Substitutions in a minibinder against a DUF4365 protein

The target is a DUF4365 domain-containing protein from Cyanophyceae.

Target sequence: MENKSCFHWIVRNNFDDADFWLVNKGSLKDLGNPVKQFQPYYTGLKCPVLILPEYGYYLCVYFQQIGVWRKYAIGATNYQSLRITDIRRIFNELSQQHSMQYNGGINVKITY

Starting binder sequence: MKEKIDFLLEVKDAEDAEKVFEVLMELGDEMLNVESEEEFEEYIKKLNEVARKKPSLAFLIFVIEKLAKEEKEKEKEEKNQ

Modelled complex:
């Protein structure tokens, strides 16, 4: 297995060293919205080495726009949340799938 | 399509990230609106060329292609019903 930091998203709450943060509480239309200001209760993401933070940020804008987070929302209609484990799984599964597509298998190569 | 692919091949830094994303979304929408599988595969071919030449865009392209392929498979299933 290659270096995890090349394809691994670090996802934590109270993560002031993250590249950006996702709104994880509120109305459905706000859930998953990326912001560039730290809040201890927002879920922070640090992109893998392969992914430039600004590209990761706009990917999250896209995910929010197309409603990726709607099926993961939990709670009452006017106060919903996203679980950090769901956020972590989605991003890391996408990166894993991407690495397997280019590698055709278990070994991962980063070609620049 | 050609103009947008050329932009992605020529972009040189992440400072244009919002524009890069807008162009990728537009290409994704165009791919879903083509009339034939041959046209859809031409978009895939061109996007894969960008990903190969611009590794910093490869993950975004992977995600755009994945979502477009899933939508096309859904449309094929509905048509066959």
């Amino acid at each position: 297995m290659e270096n995890k930091s090349c394809f691994h998203w670090i996802v934590r709450n109270n993560f002031d060293d993250a590249d950006f943060w996702l709104v994880n509480k509120g109305s459905l239309k706000d859930l998953g919205n990326p912001v560039k200001q730290f809040q201890p209760y927002y879920t922070g993401l640090k992109c893998p080495v392969l992914i430039l933070p600004e590209y990761g940020y706009y990917l999250c804008v896209y995910f929010q726009q197309i409603g990726v987070w709607r099926k993961y929302a939990i709670g009452a209609t006017n106060y919903q949340s996203l679980r950090i484990t769901d956020i972590r799984r989605i991003f890391n599964e996408l990166s894993q799938q991407h690495s397997m597509q280019y590698n055709g298998g278990i070994n991962v190569k980063i070609t620049y | 399509m050609k103009e947008k692919i050329d932009f992605l091949l020529e972009v040189k830094d992440a400072e244009d990230a919002e524009k890069v994303f807008e162009v990728l979304m537009e290409l994704g929408d165009e791919m879903l609106n083509v009339e034939s599988e041959e046209e859809f595969e031409e978009y895939i071919k061109k996007l894969n060329e960008v990903a190969r030449k611009k590794p910093s865009l490869a993950f975004l392209i992977f995600v755009i292609e994945k979502l477009a392929k899933e939508e096309k498979e859904k449309e094929k299933e509905e048509k066959n019903q």

All structures and binding effects described here are computed predictions, not measurements.

A17Q with E18Q in the binder produces looser predicted binding than the starting design, which remains the incumbent. Both positions lie in helix 2. A17 rests against target E54, Y55 and Y58, and glutamine there loses Y58. Position 18 touches target Y58 with either side chain, and binder V63 picks up target L94. A longer, polar residue may fit poorly where the alanine sits, though the two effects cannot be separated.

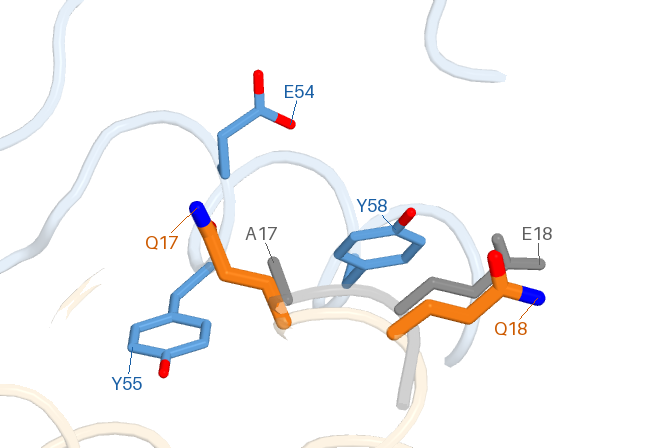
Binder A17Q and E18Q, with old side chains in gray and new ones in orange, beside target E54, Y55 and Y58 in blue. In every panel, a dashed line is a polar contact in that particular model; the description keeps to bonds found in a majority of the models.

Consider I64A, in binder helix 4. Relative to the incumbent, predicted affinity is essentially neither raised nor lowered. Isoleucine leans on target Y62, whereas alanine makes no lasting contact, which suggests that this bit of packing contributes little. The incumbent keeps I64.

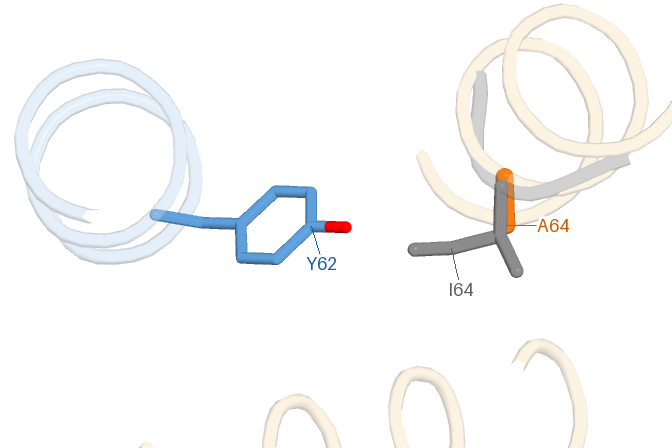
Binder I64A with target Y62.

Relative to the incumbent, L57M does not appreciably alter the modelled association with the target. Leucine and methionine at this helix 4 position both lie against target Y55, so one medium-sized hydrophobic side chain seems able to replace the other. The substitution is not carried forward.

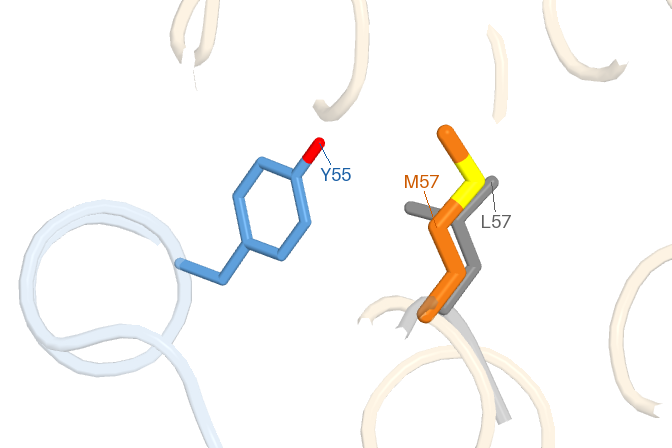
Binder L57M with target Y55.

F62N is expected to leave the binder holding the target less tightly. From helix 4, the phenylalanine ring spreads over target L94, Q97, H98 and Q101. Asparagine exchanges all of that for a hydrogen bond to H98, and binder K66 now touches target Q97 without hydrogen bonding to it. The new polar contact apparently cannot repay the lost packing, and F62 stays.

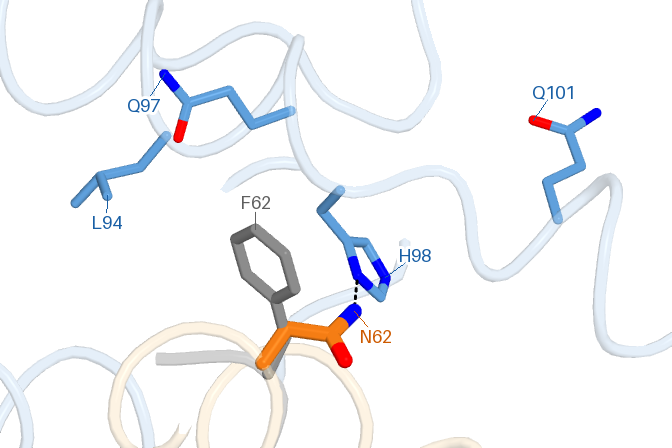
Binder F62N with target L94, Q97, H98 and Q101.

When F62A is introduced into the incumbent, predicted binding declines. Alanine reaches only target H98, although binder V63 gains contact with target L94. A polar and a nonpolar replacement have now both fallen short, which points to the ring's broad surface as the useful feature. The incumbent is unchanged.

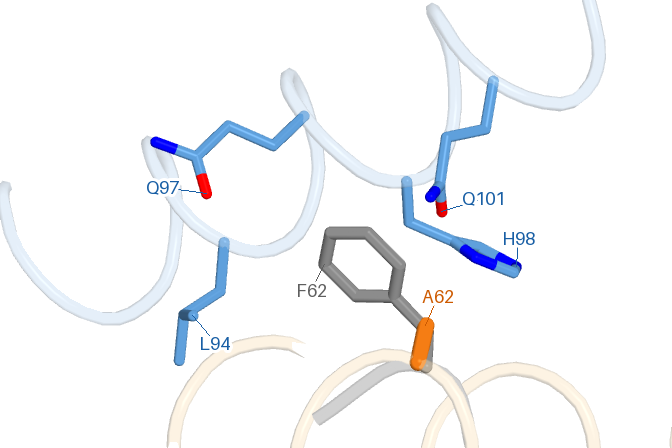
Binder F62A with target L94, Q97, H98 and Q101.

V20A with A58G produces about the same computed binding as the incumbent. Shortening V20 in helix 2 nearly removes its contact with target Y55, but binder D13 comes to pack against that tyrosine and hydrogen bond to it, perhaps compensating. In helix 4, position 58 only grazes target H98 as either alanine or glycine. Neither substitution is kept.

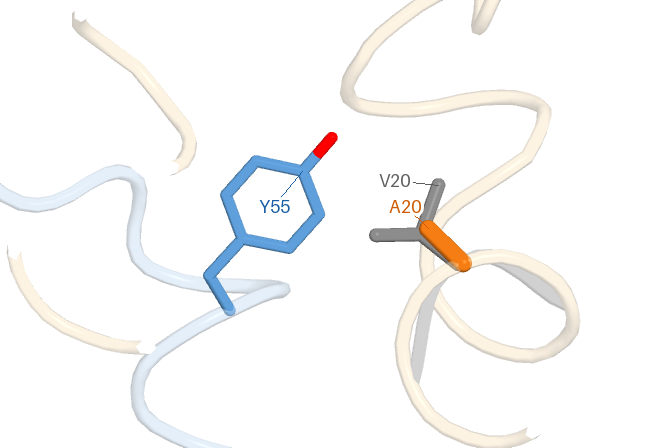
Binder V20A with target Y55.

Consider A17Y together with M25W, both in helix 2. Predicted affinity falls far below the incumbent's, and the pair is dropped. Tyrosine still meets target E54, Y55 and Y58, and tryptophan meets target Y62 as methionine does, while binder V20 loses target Y55. The large rings find no new partners and may crowd the helix against the target, but either or both could be responsible.

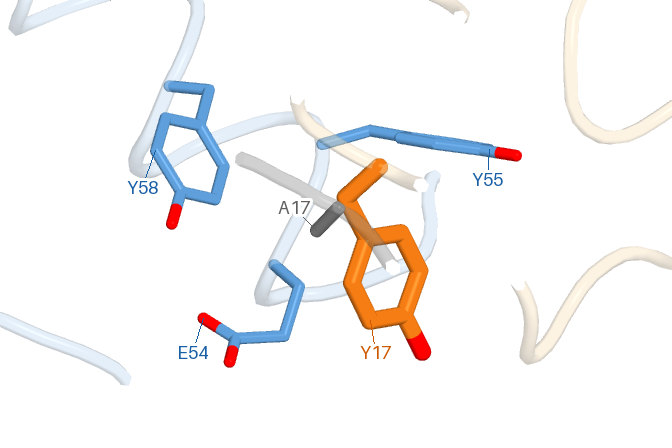
Binder A17Y with target E54, Y55 and Y58.

Relative to the incumbent, A58I weakens the predicted association. Where alanine just brushes target H98, isoleucine reaches target Y102. Meanwhile binder F62 loses target H98, and binder K66 loses both its packing on target L94 and its hydrogen bond to target Q97. The added contact seems to come at the expense of others along helix 4, and A58 stays.

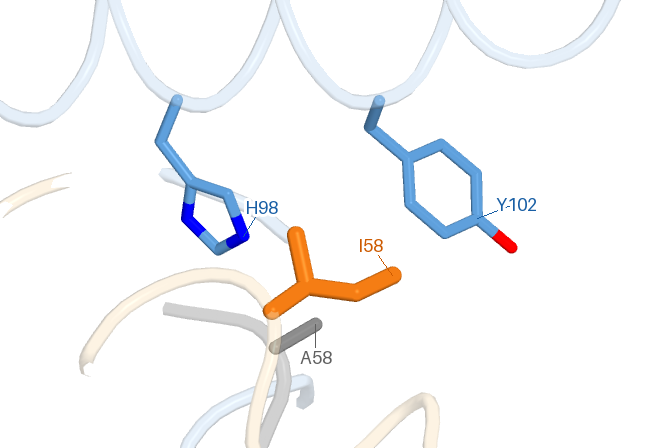
Binder A58I with target H98 and Y102.

A58Y is predicted to leave the binder less tightly bound than the incumbent. The new tyrosine lies against target H98 and Y102, where alanine hardly reaches H98, and no loss appears elsewhere, so the contacts do not explain the result. With glycine tolerated in a paired variant and both larger residues disfavored, this position seems to prefer a small side chain. Alanine is retained.

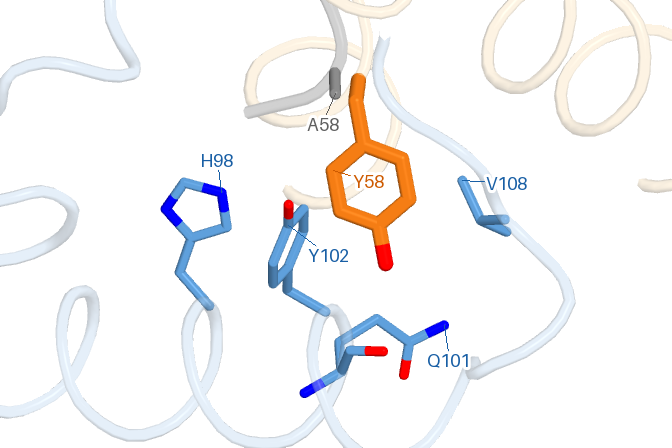
Binder A58Y with target H98, Q101, Y102 and V108.

When E18L and V63E are introduced into the incumbent, modelled binding declines sharply. Leucine at 18 keeps the contact with target Y58. Glutamate at 63, in helix 4, hydrogen bonds to target H98 but inherits valine's hydrophobic neighbors, target L59 and F63. The binder shifts on the target: its F59 loses target W9 and L94, its F62 loses target Q97, and its K66 gains target Y112. Burying a charge among nonpolar groups is costly and is a plausible cause, though this variant does not isolate it. Neither substitution is kept.

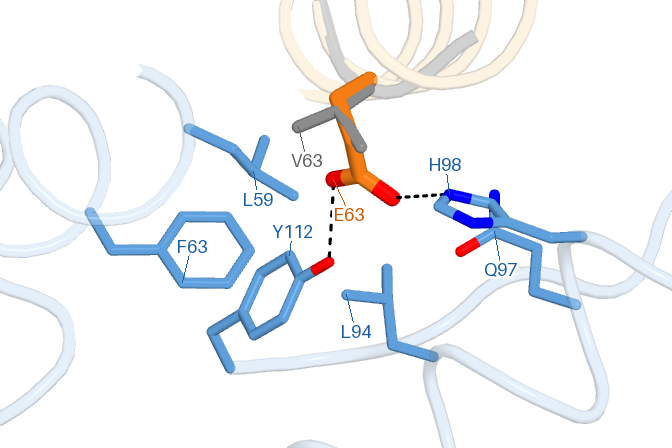
Binder V63E with target L59, F63, L94, Q97, H98 and Y112.

G28K with D29K produces tighter predicted binding than the incumbent. Neither original helix 2 residue has a persistent target contact. K28 now hydrogen bonds to target Y62, while K29 remains out of contact. The long lysine's reach may explain the gain, and replacing glycine may also steady the helix, but the credit belongs to the pair. This variant becomes the incumbent.

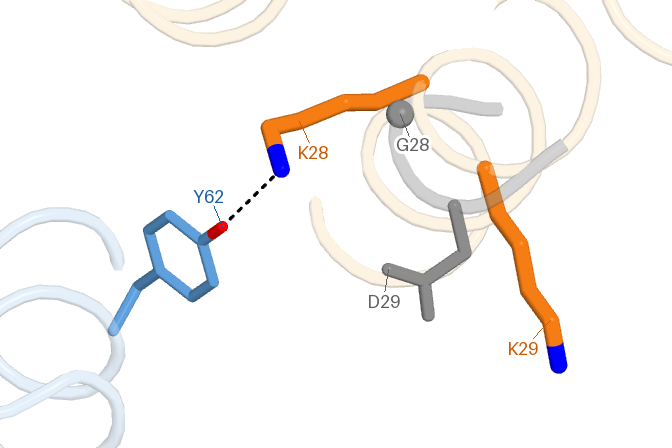
Binder G28K and D29K with target Y62.

Consider F21L, in helix 2. Relative to the new incumbent, predicted affinity is raised. Phenylalanine in this background touches target Y58, L59 and Y62, and leucine keeps only Y58 and L59. The contacts alone do not account for the gain, though a smaller hydrophobic side chain may settle more easily beside the target's rings. F21L is carried forward.

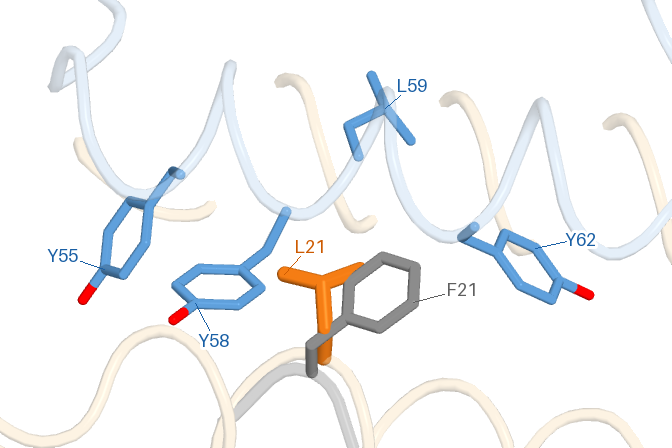
Binder F21L with target Y55, Y58, L59 and Y62.

Relative to the incumbent, E18L alone does not noticeably alter the computed association. Both side chains rest on target Y58, so the negative charge appears dispensable. Although the background has changed, this supports V63E as the main source of the earlier pair's loss. The incumbent keeps E18.

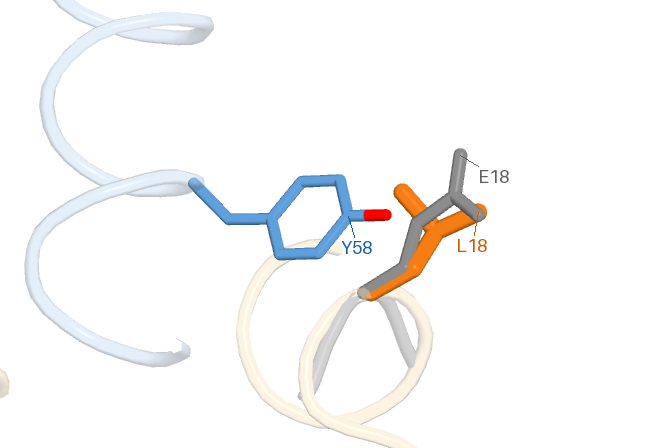
Binder E18L with target Y58.

D6K with E70Y is expected to leave the binder gripping the target more tightly. Position 6, in helix 1, has no stable target contact before or after. In helix 4, E70 touches target K109 and hydrogen bonds to the backbone of target I110, whereas tyrosine packs against target T111 and Y112 and bonds to the Y112 backbone. Binder E71 also gains a hydrogen bond to target Y112, and binder K74 gains one to its backbone. A better hold on the target's C-terminal tail is the likely explanation, although D6K may contribute. Both substitutions join the incumbent.

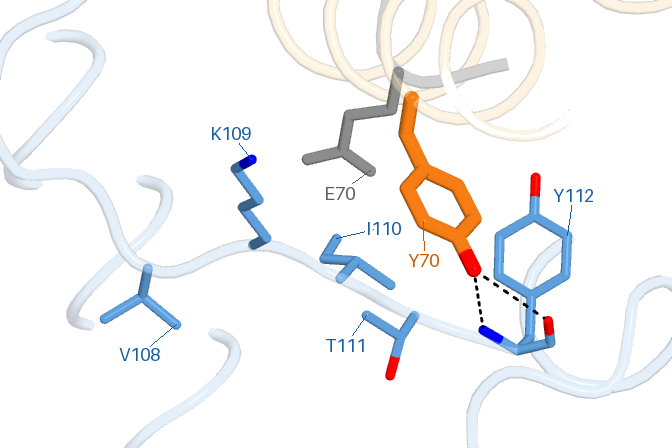
Binder E70Y with target V108, K109, I110, T111 and Y112.

When L21Y and Y70W are introduced into the incumbent, predicted binding declines steeply. Tyrosine at 21 keeps target Y58, trades target L59 for Y62 and hydrogen bonds to target Q65. Tryptophan at 70 only skims target Y112, giving up the packing and backbone bond. Binder K66 loses its bond to the backbone of target V108, and binder L67 loses target I110 and Y112. New packing by binder K28 on target Y62 and binder S56 on target L52 does not rescue the variant. Release of the tail and renewed bulk at 21 may both matter, and the incumbent stands.

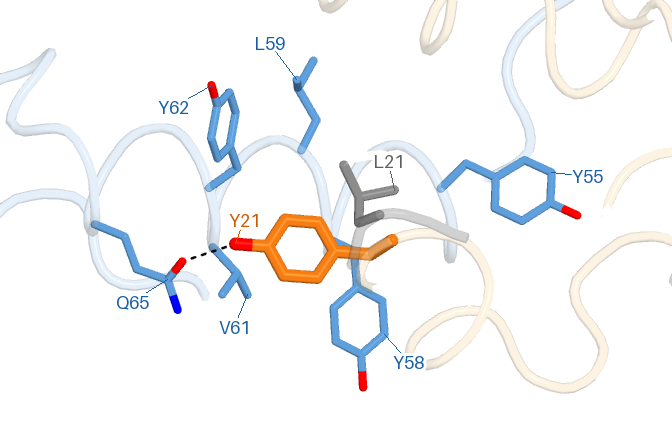
Binder L21Y with target Y55, Y58, L59, V61, Y62 and Q65.

A17V with E18D produces far looser predicted binding than the incumbent. The variant cannot be placed reliably on the target, so there are no new contacts to compare with those of A17 on target E54, Y55 and Y58, or E18 on target Y58. Valine and aspartate both favor helices less than the residues they replace, and valine may also crowd the site. Every enlargement of A17 has fared poorly, though always alongside another substitution. The pair is discarded.

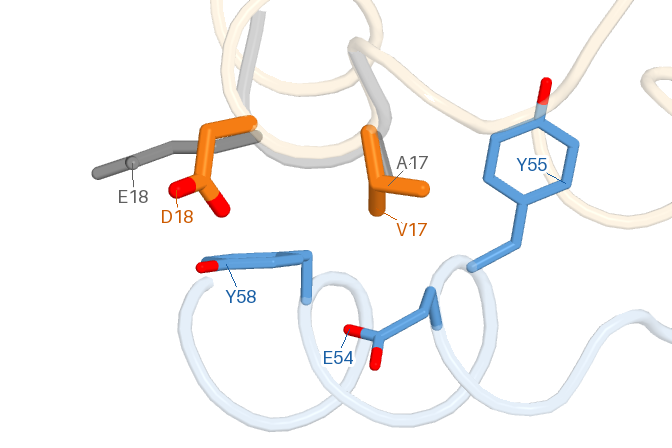
Binder A17V and E18D, laid onto the incumbent's pose, with target E54, Y55 and Y58.

Consider L60K, in helix 4. Relative to the incumbent, predicted affinity is greatly lowered. Leucine nestles against target Y55 and L59, while the lysine variant yields no trustworthy bound arrangement. A charged group presumably cannot be accommodated on this hydrophobic patch, and L60 stays.

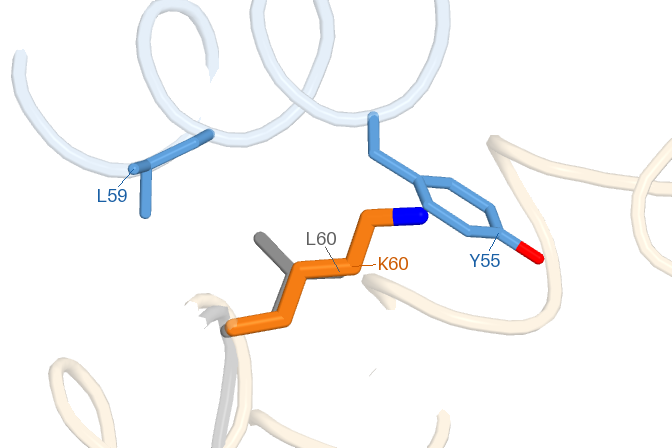
Binder L60K, laid onto the incumbent's pose, with target Y55 and L59.

The best design overall carries D6K, F21L, G28K, D29K and E70Y. It is predicted to bind far better than the starting design, and its interface is modelled with confidence.

Final binder sequence: MKEKIKFLLEVKDAEDAEKVLEVLMELKKEMLNVESEEEFEEYIKKLNEVARKKPSLAFLIFVIEKLAKYEKEKEKEEKNQ

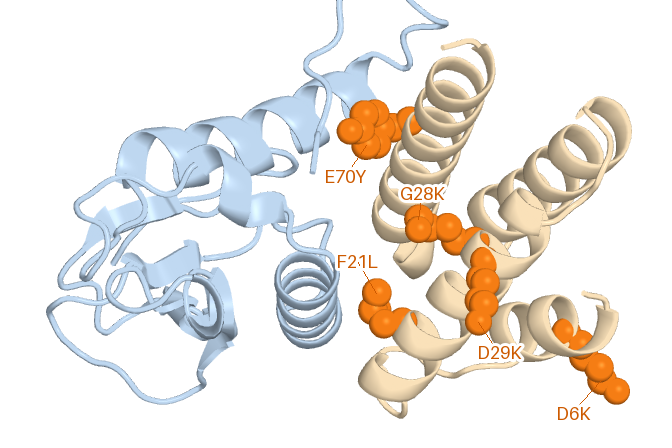
The final complex, with the target in pale blue, the binder in pale orange and the side chains that differ from the start as orange spheres.

For this target, the predictions favor a hydrophobic center on binder helix 4. Binder F59, never varied, contacts target W9, I51, L59, L94, S95 and H98, while binder L60 and V63 together cover target Y55, L59 and F63. Binder position 62 does better with phenylalanine against target Q97 and H98 than with either smaller residue tried. Along helix 2, facing target Y55, Y58 and Y62, the favored combination is alanine at 17, leucine in place of an aromatic ring at 21, and lysines at 28 and 29, the first hydrogen bonding to target Y62. At the target's tail, the best design uses tyrosine at 70, supported by binder K66, L67, E71 and K74.

The binder tolerates E18L, L57M and I64A with little predicted change. The predictions argue against a charge at 60 and probably 63, shrinking F62, and bulk at 58. Larger residues at 17 and tryptophan at 25 or 70 also look worth avoiding, although that evidence comes only from paired substitutions.